Q: How does a helical minibinder grip a surface where oily leucines and valines lie among histidines and charged side chains? The target is the fructose-specific IIA component of the PTS system.

Target sequence: MEVNEFINKNLIKMKLESNNKDSVIKELIEIMAKNDVITDKEEVIKKAMEREEKGTTGVGKGVAIPHVKSDAVKRPAVAFGRSDQGIDYGSMDEKPSYLFFLITVPEESHNEHLKLLAQLSRNLVHDDFRNNLLEAKDEAEIMNILEKI

Starting binder: GLRLIMMLRAEIRALAAEFDVYYDQLFVVLGKMMTVQSAINASKDKKELRKEYAKLDALFQKLHDKVEKLLDKIDALTIKLKKEEAEEAAKN

Predicted complex (target, then binder):
């Protein structure tokens, strides 16, 4: 199971318009909705915010991995967003986040949820991997980096 | 029967709650591993940091294995539940 099976160029936002935690989560969910992943955008937003209230998904080193399970998600999917300016996400290391991976799965899809997090995690710990994502010029380069996982 | 369906649903729900606990722990360990890996990259003396990373990596693997076992149980029970629900629905 590979992360690149759950993301495509349409789920990549090279330049996030958001400047705060709640708006970046909503912006990424909007991208999912526009790409036929979500049947009820407001329900997924609600669930994502409820999950975030339990503990930050800003893991540190410029990375956040918001994630949500909902009956309004049609299939497992990953959206990627980048912020050049950085967003105060309330991350574990108390520093801004620049790279965002939203994971959405149907309510009972714990298997895909775990596998996506584990695979992303093993790569995101490495400075080179994060720097490649930060330096990528376009969606095709992001996809090339993710295909190598 | 209906009693078996209720028991399977309750067991699956309990296992899913347990999954959520370990999943959150994996997320915390990930954050710690990222911090230590960056410190390794920035340090000229890496010996103690590499020991710390190895401990976190071992913990991550243990938690991952535990969660995979939980998912295997949930999957098996879900198959049984779907079969029982289909048989019960066919009665009416």
């Amino acid at each position: 199971m590979e992360v690149n099976e759950f993301i495509n160029k349409n789920l990549i936002k090279m330049k996030l318009e958001s400047n705060n935690k709640d708006s970046v989560i909503k912006e990424l969910i909007e991208i999912m909705a526009k790409n036929d992943v979500i049947t009820d955008k407001e329900e997924v937003i609600k669930k994502a915010m409820e999950r975030e209230e339990k503990g930050t998904t800003g893991v540190g080193k410029g990375v956040a991995i918001p994630h949500v399970k909902s009956d309004a998600v049609k299939r497992p999917a990953v959206a990627f967003g980048r912020s050049d300016q950085g967003i105060d996400y309330g991350s574990m290391d108390e520093k801004p986040s620049y790279l965002f991976f939203l994971i959405t799965v149907p309510e009972e899809s714990h298997n895909e949820h775990l596998k996506l997090l584990a695979q992303l995690s093993r790569n995101l710990v490495h400075d080179d991997f994060r720097n490649n994502l930060l330096e990528a010029k376009d969606e095709a380069e992001i996809m090339n980096i993710l295909e190598k996982i | 029967g209906l009693r078996l369906i209720m028991m399977l649903r309750a067991e699956i729900r309990a296992l899913a709650a347990e999954f959520d606990v370990y999943y959150d722990q994996l997320f915390v360990v990930l954050g710690k591993m990222m911090t230590v890996q960056s410190a390794i990259n920035a340090s000229k003396d890496k010996k103690e940091l590499r020991k710390e990373y190895a401990k976190l990596d071992a913990l991550f693997q243990k938690l991952h294995d535990k969660v995979e076992k939980l998912l295997d149980k949930i999957d098996a029970l879900t198959i049984k539940l779907k079969k029982e629900e289909a048989e019960e629905a066919a009665k009416n």

A: It has to cover nonpolar surface without stranding polar groups away from water or a partner. Every structure and effect discussed here is computed, and none rests on a binding measurement.

Q: The binder's Tyr23, in helix 1, touches target His67, His113, Leu114 and Leu117, and hydrogen-bonds to His113. Is Tyr23Gln a good idea or a bad one for binding?

A: A bad idea; predicted binding drops. The mutant has no reliable pose, but glutamine probably cannot replace the ring's broad packing surface.

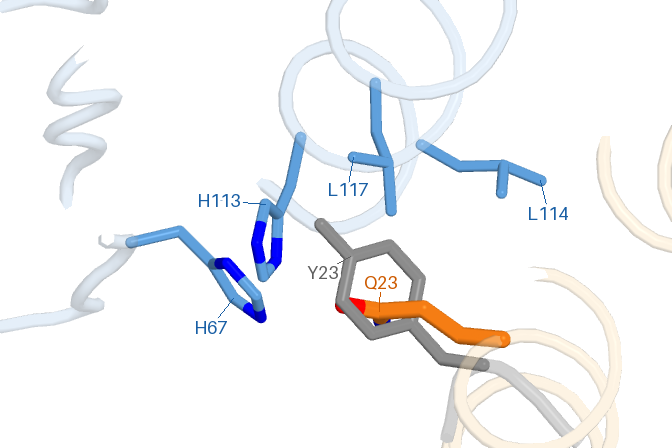
Tyr23Gln, with the old side chain gray, the new one orange, and target His67, His113, Leu114 and Leu117 blue. Only one of the repeated predictions is pictured each time, with dashes for its possible hydrogen bonds; only those that persist from model to model count as bonds in the text.

Q: Further along helix 1, Leu30 rests against target Ser121. Would Leu30Ala be a gain or a loss?

A: A predicted loss. The new contacts are uncertain, though alanine may be too short to reach the target.

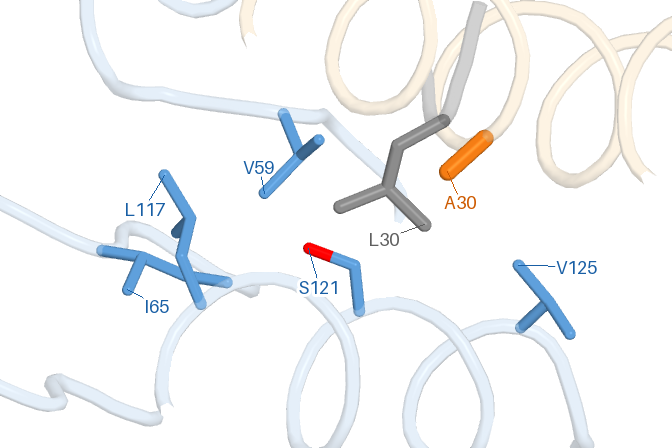
Leu30Ala beside target Val59, Ile65, Leu117, Ser121 and Val125.

Q: Back at the binder tyrosine that bonds to target His113, does Tyr23Asn retain less affinity than the running best, still the starting design?

A: Yes, it is predicted to retain less, and its placement is unclear. With both amides faring worse, hydrogen-bonding ability alone seems insufficient here.

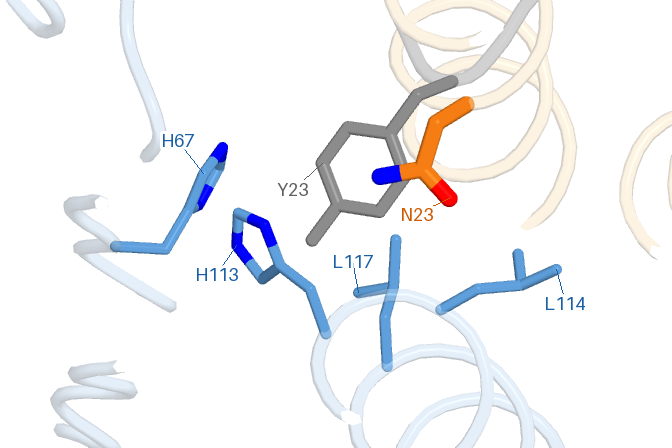
Tyr23Asn laid onto the earlier design's pose, with target His67, His113, Leu114 and Leu117.

Q: Phe27, in helix 1, sits among target Thr57, Val59, Ile65, His67, Met92 and Leu117. Phe27Ala: good idea or bad?

A: Bad; modelled binding weakens. No dependable pose emerges, but a lone methyl would presumably leave this largely nonpolar pocket unfilled.

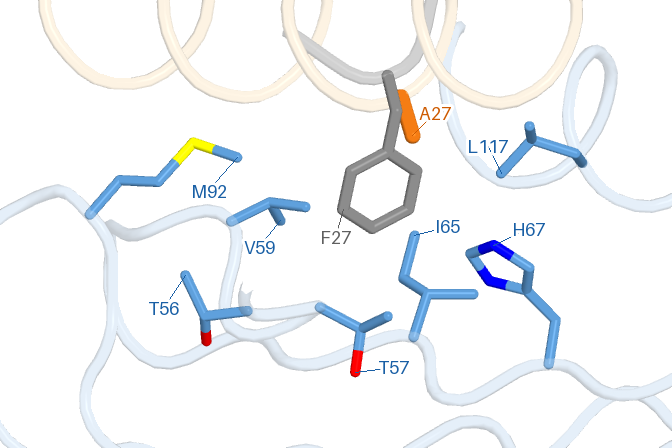
Phe27Ala among target Thr57, Val59, Ile65, His67, Met92 and Leu117.

Q: In the binder's helix 2, Leu71 meets target His110, Asn111 and Leu114. Would Leu71Ala be a gain or a loss?

A: A large predicted gain, making this the running best. Ala71 still touches target His110 and Asn111. Binder Phe19 now reaches target His113, binder Tyr23 bonds to that histidine's backbone, and binder Leu26 meets target Leu117. Removing bulk may let both helices settle closer.

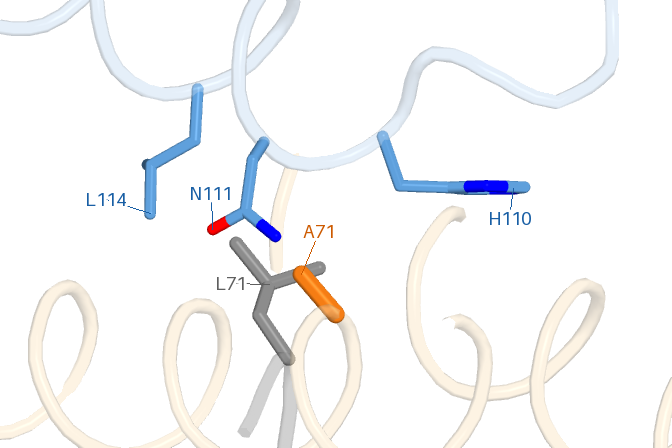
Leu71Ala facing target His110, Asn111 and Leu114.

Q: With Ala71 carried forward, binder Phe19 in helix 1 touches target His110 and His113, and binder Leu30 touches target Val59 and Ser121. Does Phe19Leu with Leu30Met retain less affinity than the running best?

A: Yes, far less by prediction. There is no trustworthy pose, and neither replacement can be singled out. Losing a ring beside the histidines could matter, as could methionine's extra flexibility.

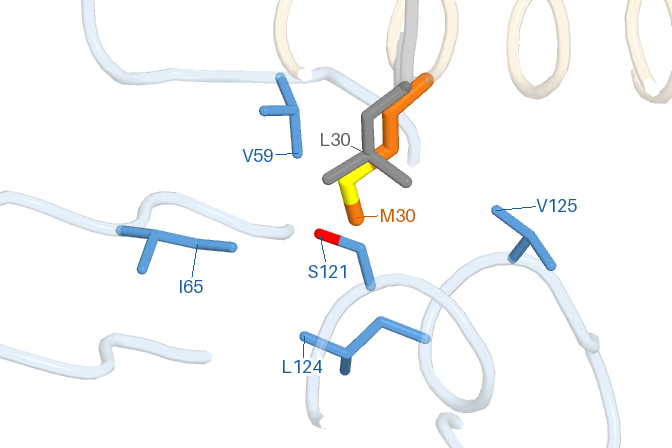
Leu30Met near target Val59, Ile65, Ser121, Leu124 and Val125.

Q: Binder Tyr23 now bonds to both the side chain and backbone of target His113, while Ile74 in helix 2 leans on target His110. Is Tyr23Leu with Ile74Gln a good idea?

A: A bad one; computed binding falls sharply. Gln74 touches and hydrogen-bonds to target His110, but Leu23 keeps only target Leu117, and binder Phe19, Leu26 and Met34 lose some packing. The earlier mutants make tyrosine's removal the likelier cause, although Gln74 may contribute.

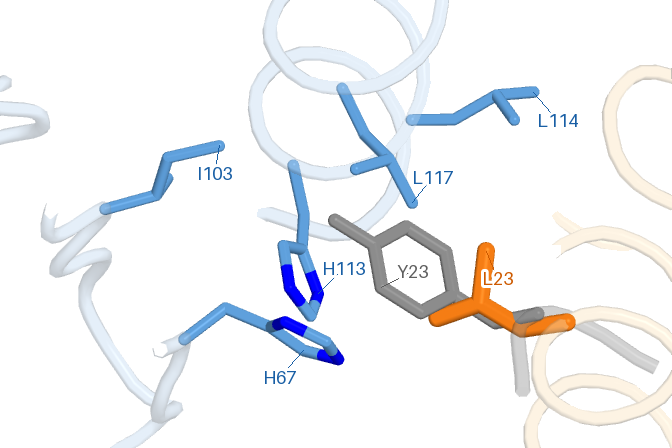
Tyr23Leu with target His67, Ile103, His113, Leu114 and Leu117.

Q: Would Phe19Trp, enlarging the binder ring that lies against target His110 and His113, be a gain or a loss?

A: A loss, as modelled. Tryptophan touches both histidines, and some contacts form elsewhere, but binder Tyr23 loses its bond to the target backbone and binder Leu26 leaves target Leu117. The larger ring may nudge helix 1 out of position.

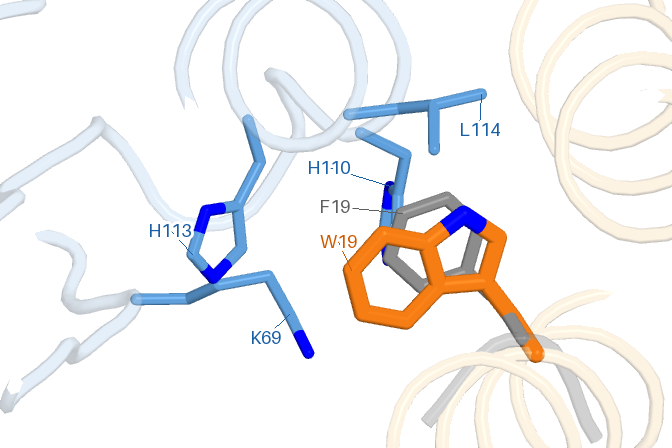
Phe19Trp beside target Lys69, His110, His113 and Leu114.

Q: Binder Ala71 nestles against target His110 and Asn111. Does Ala71Thr retain less affinity than the running best?

A: Yes, it is expected to retain much less. Threonine has the same neighbors, but binder Glu68 parts from target Leu114, and binder Asp75 loses its hydrogen bond to target Asn111. Since leucine and threonine both trail alanine, space here appears tight.

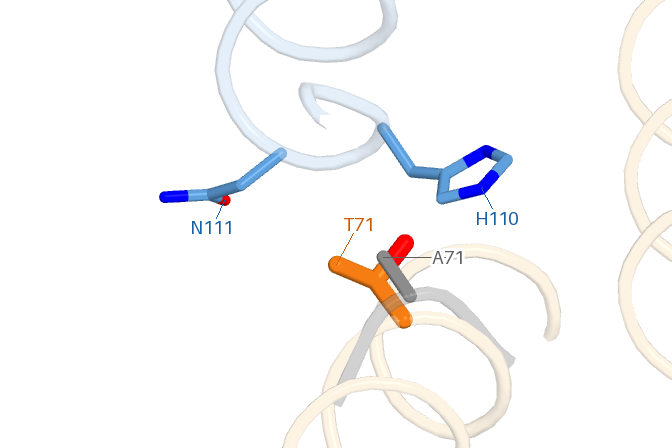
Ala71Thr against target His110 and Asn111.

Q: That Glu68, in helix 2, lies on target Leu114. Glu68Lys: good idea or bad?

A: Good; predicted affinity rises, and Lys68 joins Ala71 in the running best. Lysine keeps the leucine contact and hydrogen-bonds to target Asn111, as binder Asp72 now does too. Its hydrocarbon stem and amine tip probably suit a spot where nonpolar and polar residues adjoin.

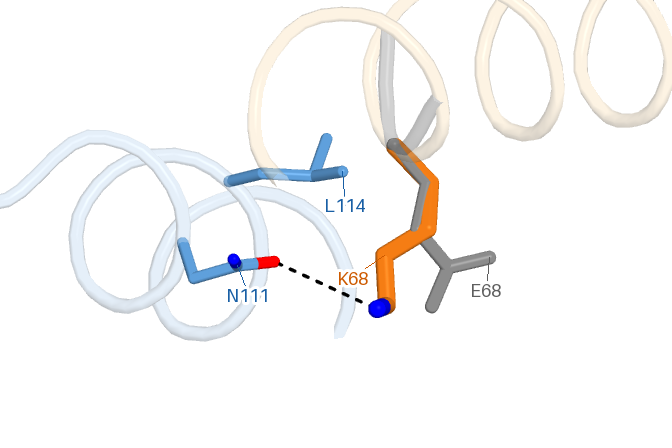
Glu68Lys with target Asn111 and Leu114.

Q: Binder Phe27 now occupies the pocket of target Thr57, Val59, Ile65, His67 and Leu117, and Val67 in helix 2 touches target Leu114. Would Phe27Met with Val67Ala be a gain or a loss?

A: A computed gain, and both enter the running best. Each keeps those partners. Binder Phe19 adds target Leu114 and binder Val28 adds target Met92, though binder Asp24 and Met34 shed some packing. Flexible methionine may fill the pocket where alanine could not, while a smaller residue 67 may ease helix 2 inward. Their contributions cannot be separated.

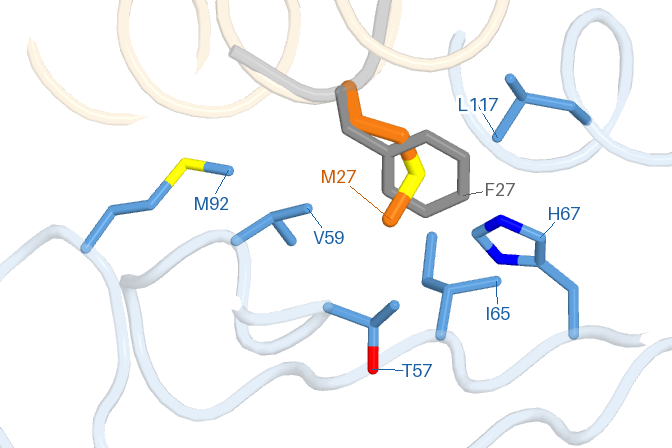
Phe27Met among target Thr57, Val59, Ile65, His67, Met92 and Leu117.

Q: Gly31, in helix 1, only grazes target Val59. Does Gly31Gln retain less affinity than the running best?

A: No, predicted affinity is about the same, so glycine stays. Glutamine lies against target Val59 and Met92, but binder Met27 loses target Ile65, perhaps cancelling any benefit.

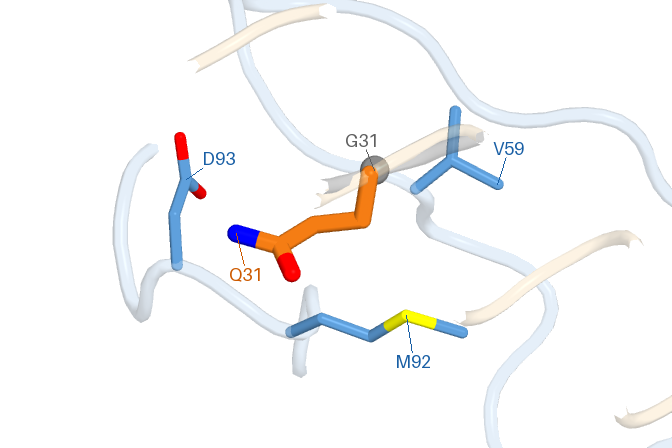
Gly31Gln near target Val59, Met92 and Asp93.

Q: Also in helix 1, Val28 contacts target Met92, and Met33 contacts target Val125. Is Val28Ile with Met33Leu a good idea or a bad one?

A: Neither, really. Modelled binding holds steady, and neither is kept. Ile28 preserves its contact, while Leu33 only just reaches target Val125. Both replacements stay hydrophobic, which may be why they are tolerated together.

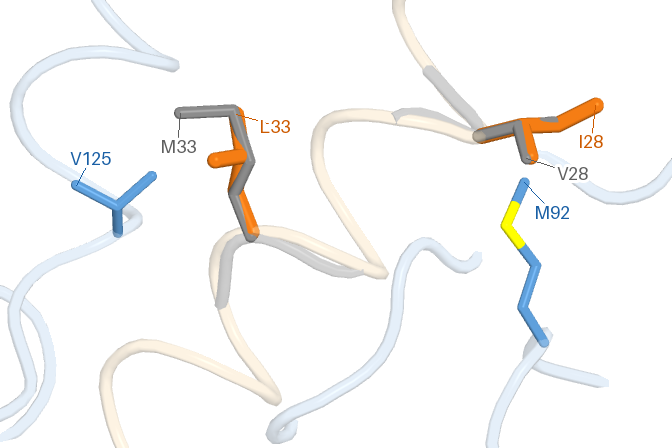
Val28Ile and Met33Leu with target Met92 and Val125.

Q: Thr35, in the same helix, brushes target Lys61. Would Thr35Ile be a gain or a loss?

A: Neither one, by prediction, so threonine remains. Isoleucine makes equally faint contact, suggesting that this position is too peripheral for added hydrophobicity to help.

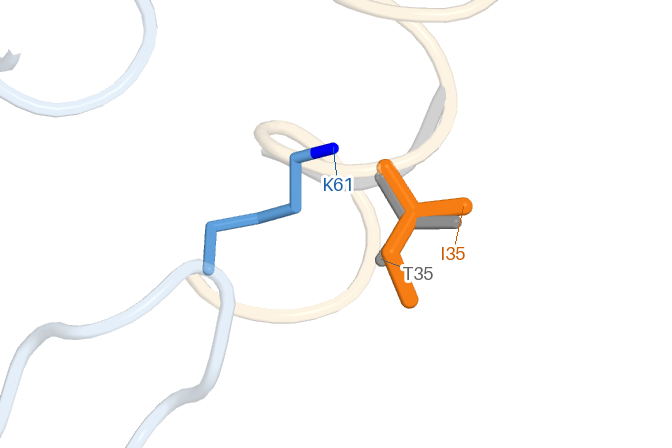
Thr35Ile beside target Lys61.

Q: Asp20, in helix 1, forms a salt bridge with target Lys69. Does Asp20His retain less affinity than the running best?

A: No, computed affinity is roughly unchanged, and aspartate stays. Histidine lies along that lysine and hydrogen-bonds to it, which may make up for the missing charge pair and for binder Phe19 slipping off target His113.

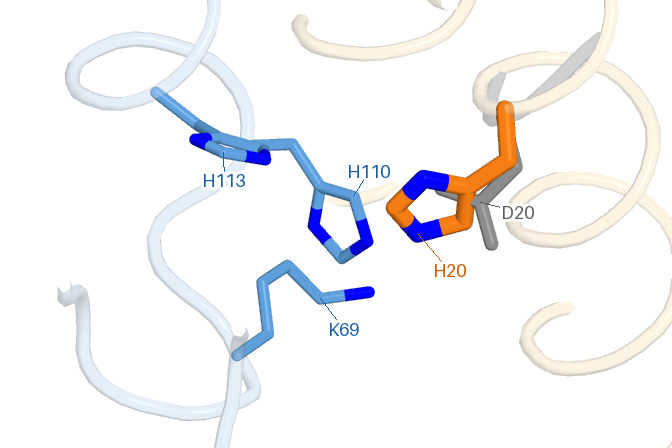
Asp20His with target Lys69, His110 and His113.

Q: His64, in helix 2, rests on target Leu114. His64Tyr: good idea or bad?

A: Neither; expected binding stays about level, and histidine is retained. Tyr64 spans target Leu114 and Ala118, and binder Tyr23 also meets that leucine. The contacts do not explain why the extra packing brings no benefit.

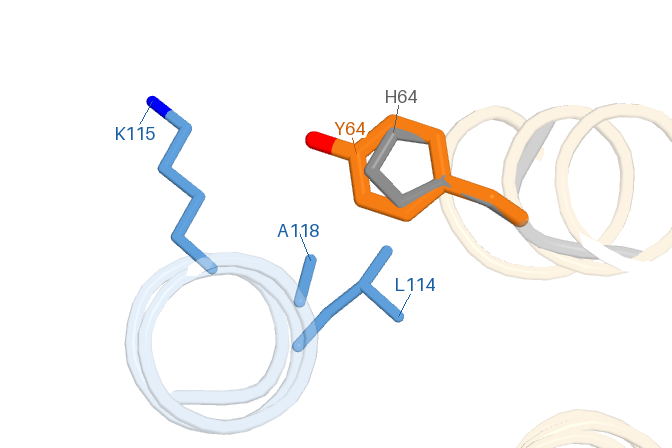
His64Tyr near target Leu114, Lys115 and Ala118.

Q: Binder Asp20 pairs with target Lys69, while binder Lys68 bonds to target Asn111 and covers Leu114 nearby. Would Asp20Gln with Lys68Ile be a gain or a loss?

A: A predicted loss. Gln20 touches target Arg51 instead, and Ile68 keeps only target Leu114. Packing shifts elsewhere, and binder Tyr23 loses its bond to the target backbone. The missing polar links probably cost more than the new packing returns, but neither replacement can be blamed alone.

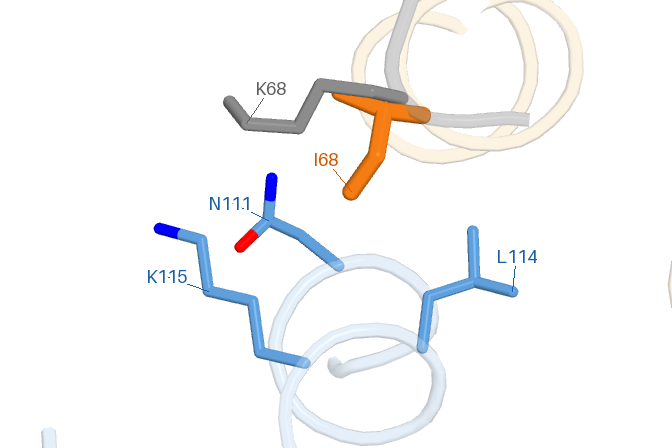
Lys68Ile facing target Asn111, Leu114 and Lys115.

Q: Which design ranks best overall?

A: The one carrying Phe27Met, Val67Ala, Glu68Lys and Leu71Ala. It is predicted to bind far better than the starting design, with a confidently modelled interface.

Its sequence: GLRLIMMLRAEIRALAAEFDVYYDQLMVVLGKMMTVQSAINASKDKKELRKEYAKLDALFQKLHDKAKKLADKIDALTIKLKKEEAEEAAKN

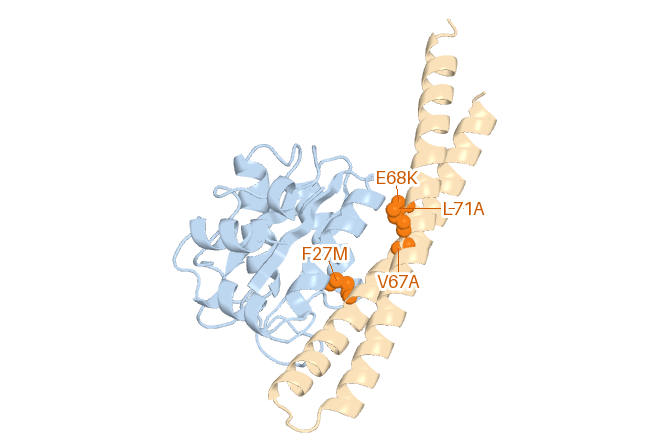
The whole complex, with the target pale blue, the binder pale orange, and the side chains that differ from the start as orange spheres.

Q: So what does this target want from a binder?

A: Along binder helix 1, the predictions favor tyrosine at 23, for ring packing and hydrogen bonds to target His113, and phenylalanine at 19, beside target His110. They also favor substantial hydrophobic side chains at binder positions 27 and 30: methionine in the pocket around target Ile65, and leucine over target Val59 and Ser121. Around this core, binder Asp20 and Asp24 pair with target Lys69 and Arg51, though histidine serves about as well at 20.

On helix 2, they favor alanine at 71, the clearest single improvement, and lysine at 68, reaching target Asn111. Alanine at 67 and methionine at 27 are supported only as a pair.

The predictions argue against swapping binder Tyr23 for an amide, trimming 27 or 30 to alanine, enlarging 19 to tryptophan, or putting leucine or threonine at 71. Larger side chains at 31, 35 and 64 make little difference. The modelled preference is for a well-filled core on helix 1, with helix 2 slim where it passes closest to the target.